The target was the Arm DNA-binding domain-containing protein of Phocaeicola sartorii, possibly just one domain of it. Its site combined strands, loops bearing charged residues and a mostly hydrophobic helical patch.

Target sequence: MATVNFYLDTRRAKANNKYPIKLRIQHESKLLLSTGFDSTIEAWDGSCYNKKEPNYKYKNAALRNIFVAVEN

Starting 84-residue minibinder: EEEAEFDFEFEYEVEEEAGVDELIPLLLAALLAQLSMLSSKEQAEKFKSYVDKAWEFVEKNSDSPESKSAFRELYSKVSALASQ

Structure prediction before any mutation:
């Protein structure tokens, strides 16, 4: 019913060509929630960090914890 | 430039009034998960501002006493972390 995914918000540039990663929760209406993480376009593969991001395994685990909490 | 600086921004787009009540429990779940990841007073203070904006959304879009009670409990936990 509701869809949940991560979204690199290229509308809101931060320093050093980084953009905020938002959690998008959608069911008719839409919420975009800050995750507290950001990424360059090059380090983000569309759904998670790739290995170009320092400490990417830890960061992906943190993002997954948020995602799982919302889906449960 | 680590994500430890947590730059929280709350956004919403309400295209139709239907479905907002179903989003609110999901919003709460996301906020609780993020709360569990906070490790410093500075992070908690930034997160508290974010929770304040989420509360405004809930007040504007829901009359549910259960949702309001849940958010007040969340706010209390965030405030406690910010005041350590």
């Amino acid at each position: 019913m509701a869809t949940v995914n991560f979204y690199l918000d290229t509308r809101r540039a931060k320093a050093n060509n980084k953009y905020p990663i938002k959690l998008r929760i959608q069911h008719e209406s839409k919420l975009l929630l800050s995750t507290g993480f950001d990424s360059t376009i090059e380090a983000w593969d569309g759904s998670c960090y790739n290995k170009k991001e320092p400490n990417y395994k830890y960061k992906n685990a943190a993002l997954r914890n948020i995602f799982v909490a919302v889906e449960n | 430039e680590e994500e430890a600086e947590f730059d929280f921004e709350f956004e919403y787009e309400v295209e139709e009034e239907a479905g907002v009540d179903e989003l609110i429990p999901l919003l709460l779940a996301a906020l609780l998960a993020q709360l569990s990841m906070l490790s410093s007073k500075e992070q908690a203070e930034k997160f508290k501002s974010y929770v304040d904006k989420a509360w405004e959304f809930v007040e504007k879009n829901s009359d549910s006493p259960e949702s309001k009670s849940a958010f007040r409990e969340l706010y209390s936990k965030v405030s406690a972390l910010a005041s350590q």

All structures and binding outcomes here were computed, not measured. Residues below belong to the binder unless assigned to the target.

The first variant was Glu9Gln + Leu23Ala + Ala29Val. Glu9, on the binder's strand, formed a salt bridge with target Arg12. On the first helix, Leu23 lay against target Ile25, Gln26, His27, Ser29 and Leu31, while Ala29 grazed target Ala69 and Val70. Together, the mutations severely compromised predicted affinity. No reliable pose emerged, leaving the cause unresolved.

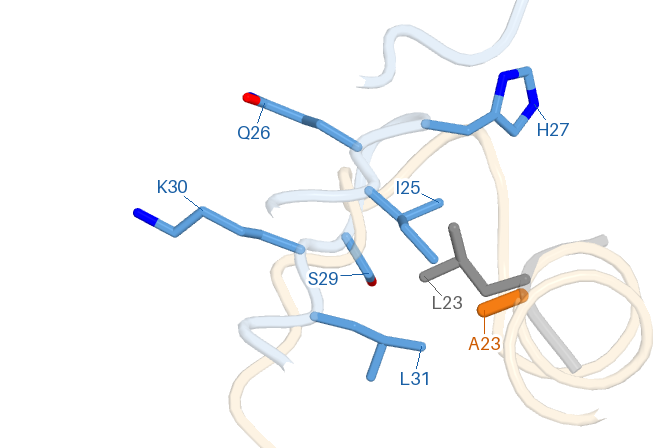
Leu23Ala overlaid on the earlier pose near target Ile25, His27 and Leu31, with the old side chain gray, the new orange and target residues blue. Only one of the repeated predictions is pictured each time, with dashes for its possible hydrogen bonds; some don't hold up in repeat predictions, and the text doesn't count them.

Glu16Ser + Tyr50Gln changed a loop residue without steady contacts and a second-helix residue hydrogen-bonded to the backbone of target Ser34. Modelling indicated improved binding, and both mutations were kept. Ser16 hydrogen-bonded to target Glu28, while Gln50 preserved the backbone bond and added packing against target Leu33. Removing a negative charge near target Glu28 may have helped, though neither mutation was tested alone.

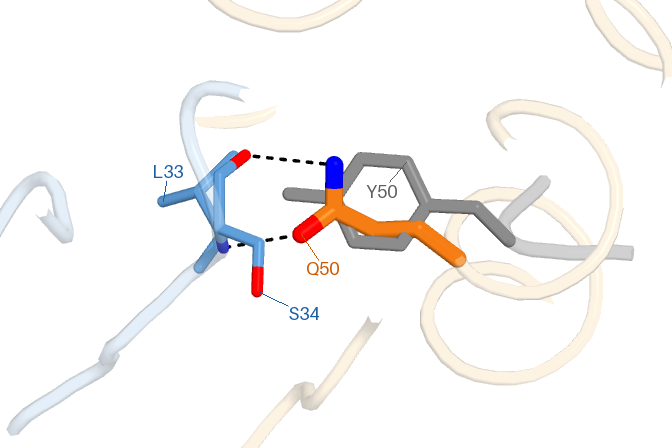
Tyr50Gln beside target Leu33 and Ser34.

Glu9Leu + Glu13Met replaced strand glutamates that formed salt bridges, Glu9 with target Arg12 and Lys22, and Glu13 with target Lys30. The variant was predicted to perform far worse than the best design so far. It could not be placed with confidence, perhaps because hydrophobic side chains cannot complement those positive charges.

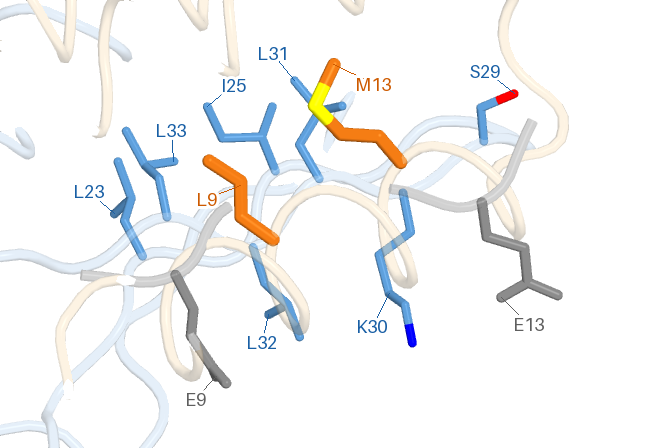
Glu9Leu + Glu13Met overlaid on the earlier pose, with target Lys30, Leu32 and Leu33.

In Glu11Leu + Glu13Trp + Leu26His, Glu11 had paired with target Arg11 and Arg12, Glu13 with target Lys30, and Leu26 had touched target Ile25 and Val70. Computed affinity fell steeply. No dependable pose remained; lost charge pairs and a polar ring on a hydrophobic patch were both plausible causes.

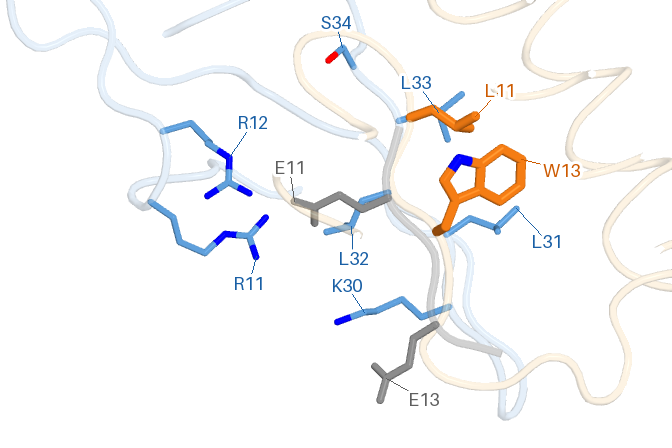
Glu11Leu + Glu13Trp overlaid on the earlier pose near target Arg11, Arg12 and Lys30.

Glu9Met + Leu23Thr + Gln50Asn altered the partners of target Arg12, Ile25 and Ser34, respectively. The prediction was greatly impaired binding. Without a trustworthy pose, the effect of removing a charge could not be separated from that of shortening the other side chains.

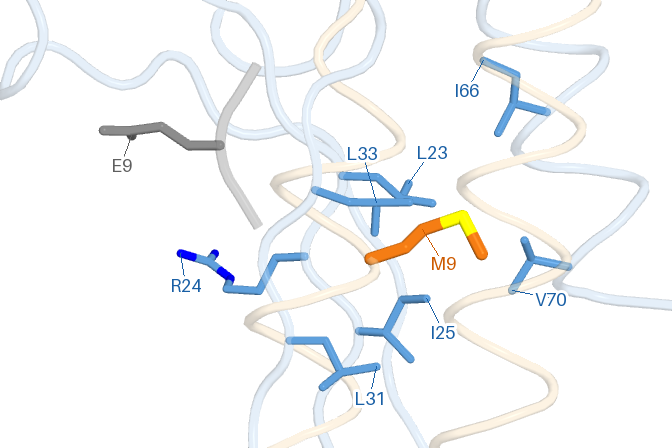
Glu9Met overlaid on the earlier pose, with target Ile25, Leu31 and Leu33.

Glu9Asn + Glu13Ala + Leu31Pro replaced two salt-bridging glutamates and a first-helix leucine resting on target Leu33. In the model, it fared far worse than the best design so far. Its placement was uncertain, but proline may have disrupted the helix, compounding the loss of charge.

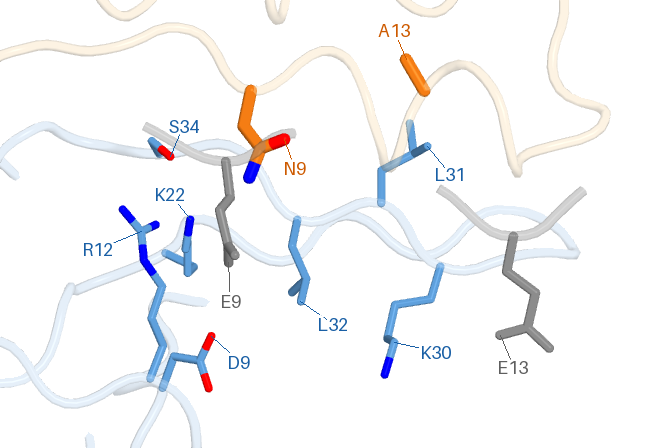
Glu9Asn + Glu13Ala near target Arg12, Lys22 and Lys30.

Glu13Arg + Leu31Arg changed the salt-bridge partner of target Lys30 and the leucine on target Leu33. The pair sharply reduced predicted affinity. Arg13 retained only the backbone hydrogen bond, and Arg31 merely brushed target Leu33 and Ser34. Charge repulsion and poorer hydrophobic packing could each have contributed.

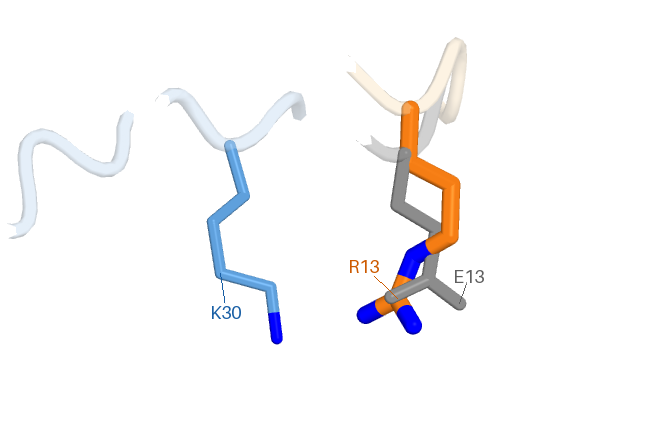
Glu13Arg beside target Lys30.

In Glu11Asp + Glu15Val, Glu11 had reached target Arg11 and Arg12, and loop residue Glu15 had touched target Glu28 and Ser29. Modelled binding was essentially unaltered, and neither mutation was kept. Val15 preserved the loop contacts. Asp11 lost its salt bridges but stayed backbone-paired with target Leu32, suggesting those bridges were dispensable here.

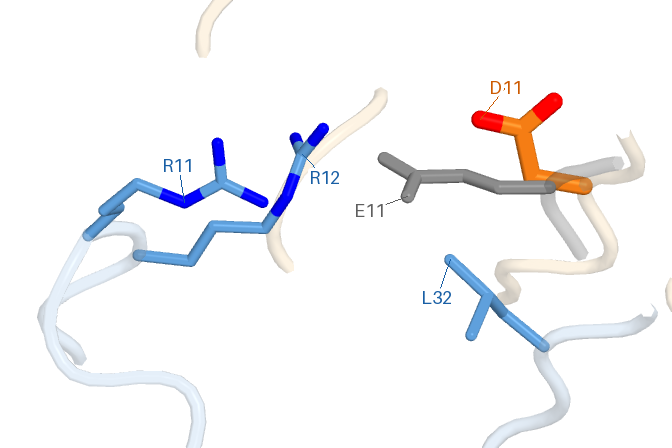
Glu11Asp near target Arg11, Arg12 and Leu32.

Glu11Asp + Leu23Ala combined the same shortening with removal of the leucine nestled between target Ile25 and Leu31. The variant was predicted to bind worse than the best design so far. Ala23 only skimmed target Leu31. Since Asp11 had just been tolerated, lost leucine packing was the likelier cause.

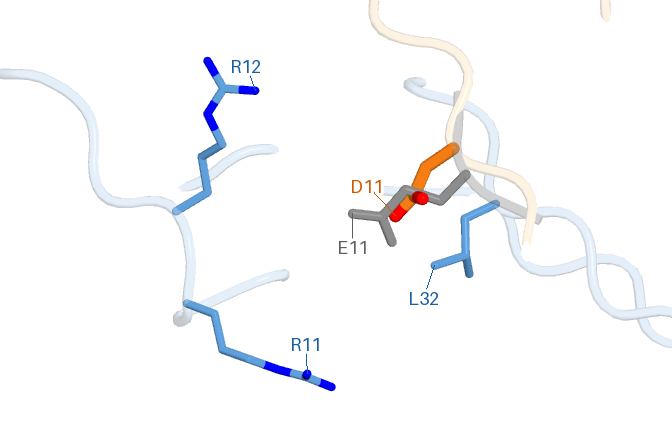
Glu11Asp with target Arg11, Arg12 and Leu32.

Next came Glu1Gln + Glu15Lys + Gln34Ile. Glu1 had no steady partner, Glu15 touched target Glu28 and Ser29, and first-helix Gln34 contacted target Ile66 and hydrogen-bonded to target Ser34. The mutations improved computed affinity and were carried forward. Ile34 gave up the hydrogen bond and packed against target Thr35 and Ile66, Lys15 lay against target Glu28, and Gln1 stayed free. Better hydrophobic fit or charge matching may explain the gain, which came despite Glu13 losing its salt bridge.

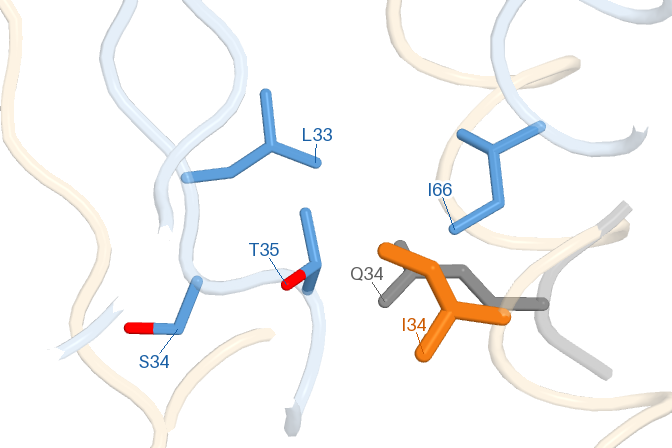
Gln34Ile near target Ser34, Thr35 and Ile66.

In Asp7Asn + Leu26Met + Ala70Ser, loop residue Asp7 had grazed target Lys14 and Ser34, Leu26 had covered target Ile25 and Val70, and third-helix Ala70 had no steady contact. Predicted binding hardly changed, so the variant was set aside. Met26 kept leucine's partners and also reached target Ala2, suggesting room for another hydrophobic side chain.

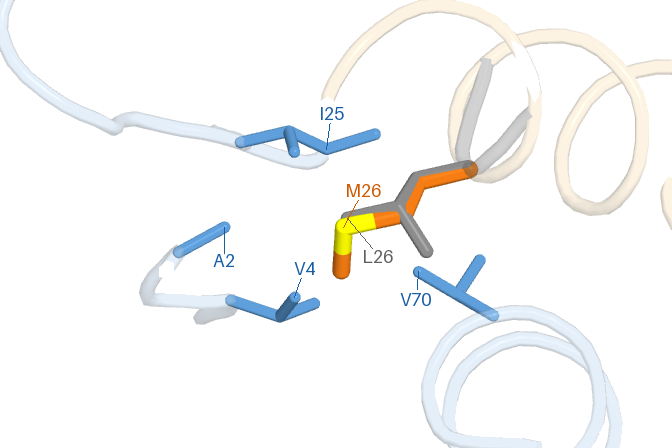
Leu26Met near target Ala2, Ile25 and Val70.

Asp7Ala + Phe8Tyr + Gln50Tyr changed the lightly engaged Asp7, a loop phenylalanine on target Ser34 and Gly36, and the glutamine contacting target Leu33 and Ser34. Its computed performance fell below the best design so far. Both tyrosines preserved those contacts and Ala7 remained peripheral, so the local contacts offered little explanation. Elsewhere, Glu22 lost target Ala2 and Ile34 lost target Thr35.

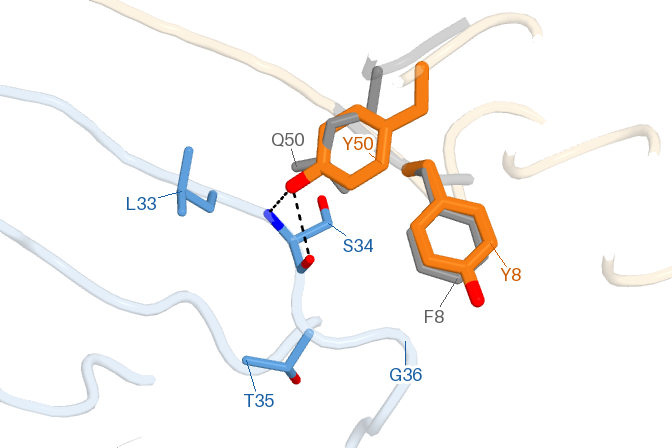
Phe8Tyr + Gln50Tyr near target Leu33, Ser34 and Gly36.

Glu22Asp + Leu27Ile + Ile34Val reshaped the first helix, where Glu22 touched target Met1 and Ala2, Leu27 target Leu31 and Leu33, and Ile34 target Thr35 and Ile66. Expected affinity dropped drastically. Asp22 shifted to target His27, Ile27 lost target Leu33, and Val34 lost target Ile66. Leu23 also shed contacts, suggesting that this face depended on side-chain length and shape.

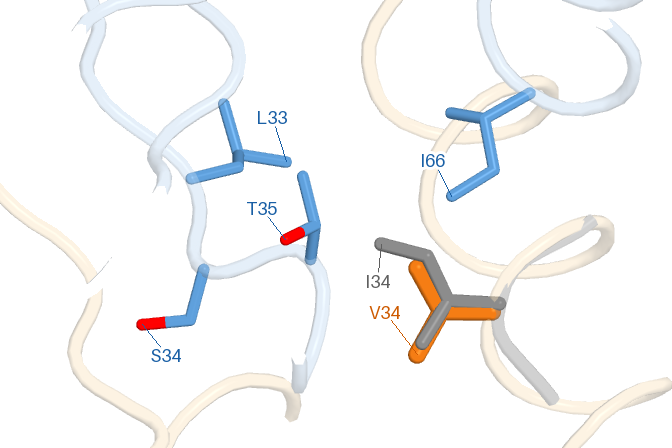
Ile34Val near target Thr35 and Ile66.

Glu22Asp + Leu23Glu changed the same glutamate and the leucine against target Ile25, Gln26, Ser29 and Leu31. The model indicated impaired binding. Asp22 hydrogen-bonded to target His27, and Glu23 to the backbone of target Glu28 and Ser29, while Lys15 and Ser16 lost their bonds to that loop. The new bonds may not have repaid those losses or the cost of a charge among hydrophobic residues.

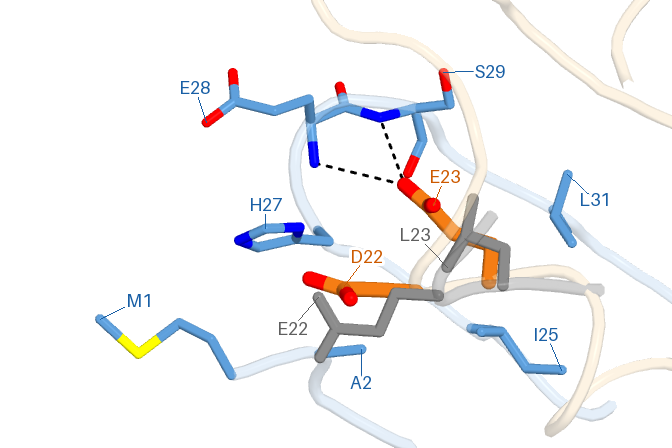
Glu22Asp + Leu23Glu near target Ile25, His27, Glu28 and Ser29.

Ala4Met + Asp52Lys + Asp63Lys changed two loop residues and second-helix Asp52, none in steady contact with the target. The variant was predicted to outperform the best design so far and replaced it. The new residues made no steady contacts either, so the interface did not explain the gain.

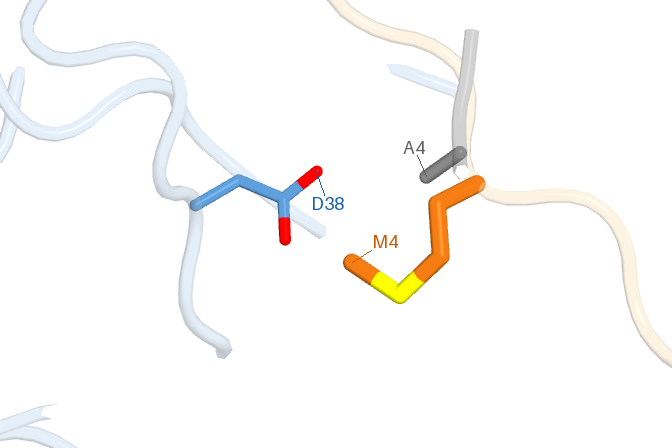
Ala4Met with target Asp38.

In Phe10Tyr + Leu26Gln, strand residue Phe10 had rested on target Leu31, and Leu26 on target Ile25 and Val70. The mutations greatly weakened modelled affinity. Gln26 kept its neighbours, but Tyr10 disengaged and Glu9 lost its backbone bonds to target Ser34. Added polarity at either hydrophobic position may have loosened the interface.

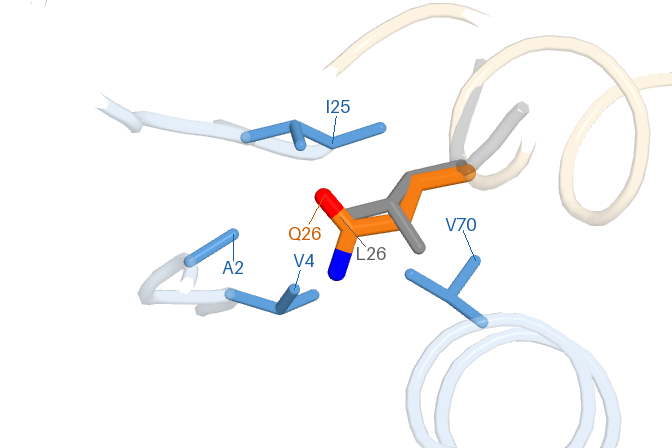
Leu26Gln near target Ile25 and Val70.

Glu5Ser + Glu17Lys + Leu26Met changed a loop residue grazing target Lys14, a first-helix residue without steady contacts, and the leucine on target Ile25 and Val70. Computed binding stayed about level, and the mutations were not kept. Ser5 hydrogen-bonded to target Lys14 and Gly36, and Met26 again reached target Ala2, but these additions apparently brought no net benefit.

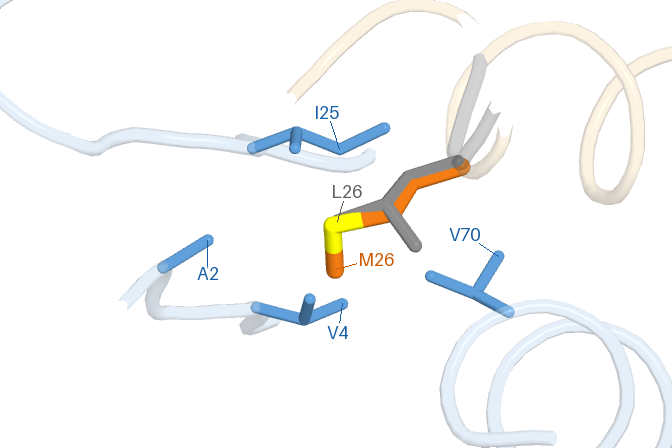
Leu26Met with target Ala2, Ile25 and Val70.

The overall best design carried Glu1Gln + Ala4Met + Glu15Lys + Glu16Ser + Gln34Ile + Tyr50Gln + Asp52Lys + Asp63Lys. It had a confidently modelled interface and was predicted to bind far better than the start.

Final sequence: QEEMEFDFEFEYEVKSEAGVDELIPLLLAALLAILSMLSSKEQAEKFKSQVKKAWEFVEKNSKSPESKSAFRELYSKVSALASQ

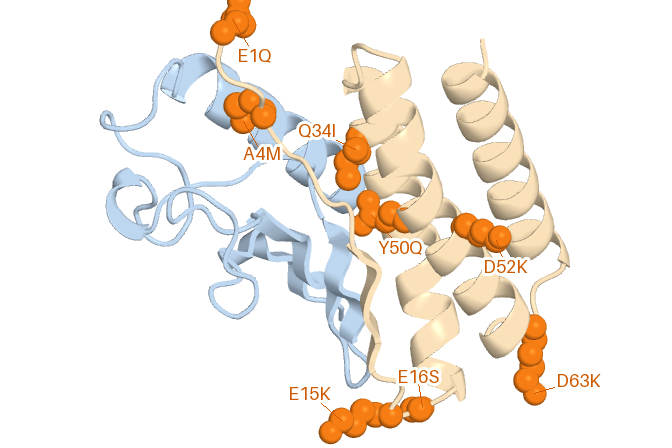
The final complex, with the target pale blue, the binder pale orange and side chains differing from the start as orange spheres.

The predictions favored a binder strand whose positions 9, 11 and 13 paired with the backbone of target Ser34, Leu32 and Lys30, with acidic side chains facing the target's basic residues; aspartate was tolerated at 11. Alongside it they favored hydrophobic cover: Phe10, Leu23, Leu27 and Leu31 over target Ile25, Leu31 and Leu33, leucine or methionine at 26 against target Val70, and Ile34 with the unchanged Met37 against target Ile66. Lys15 and Ser16 near target Glu28, and Gln50 bonded to target Ser34, belonged to favored combinations. Because mutations always came in groups, individual roles remained inferences, but the predictions argued against removing the strand's negative charges, shrinking Leu23, trimming or reshaping the first helix's contact face, and putting polar residues or proline in the hydrophobic positions.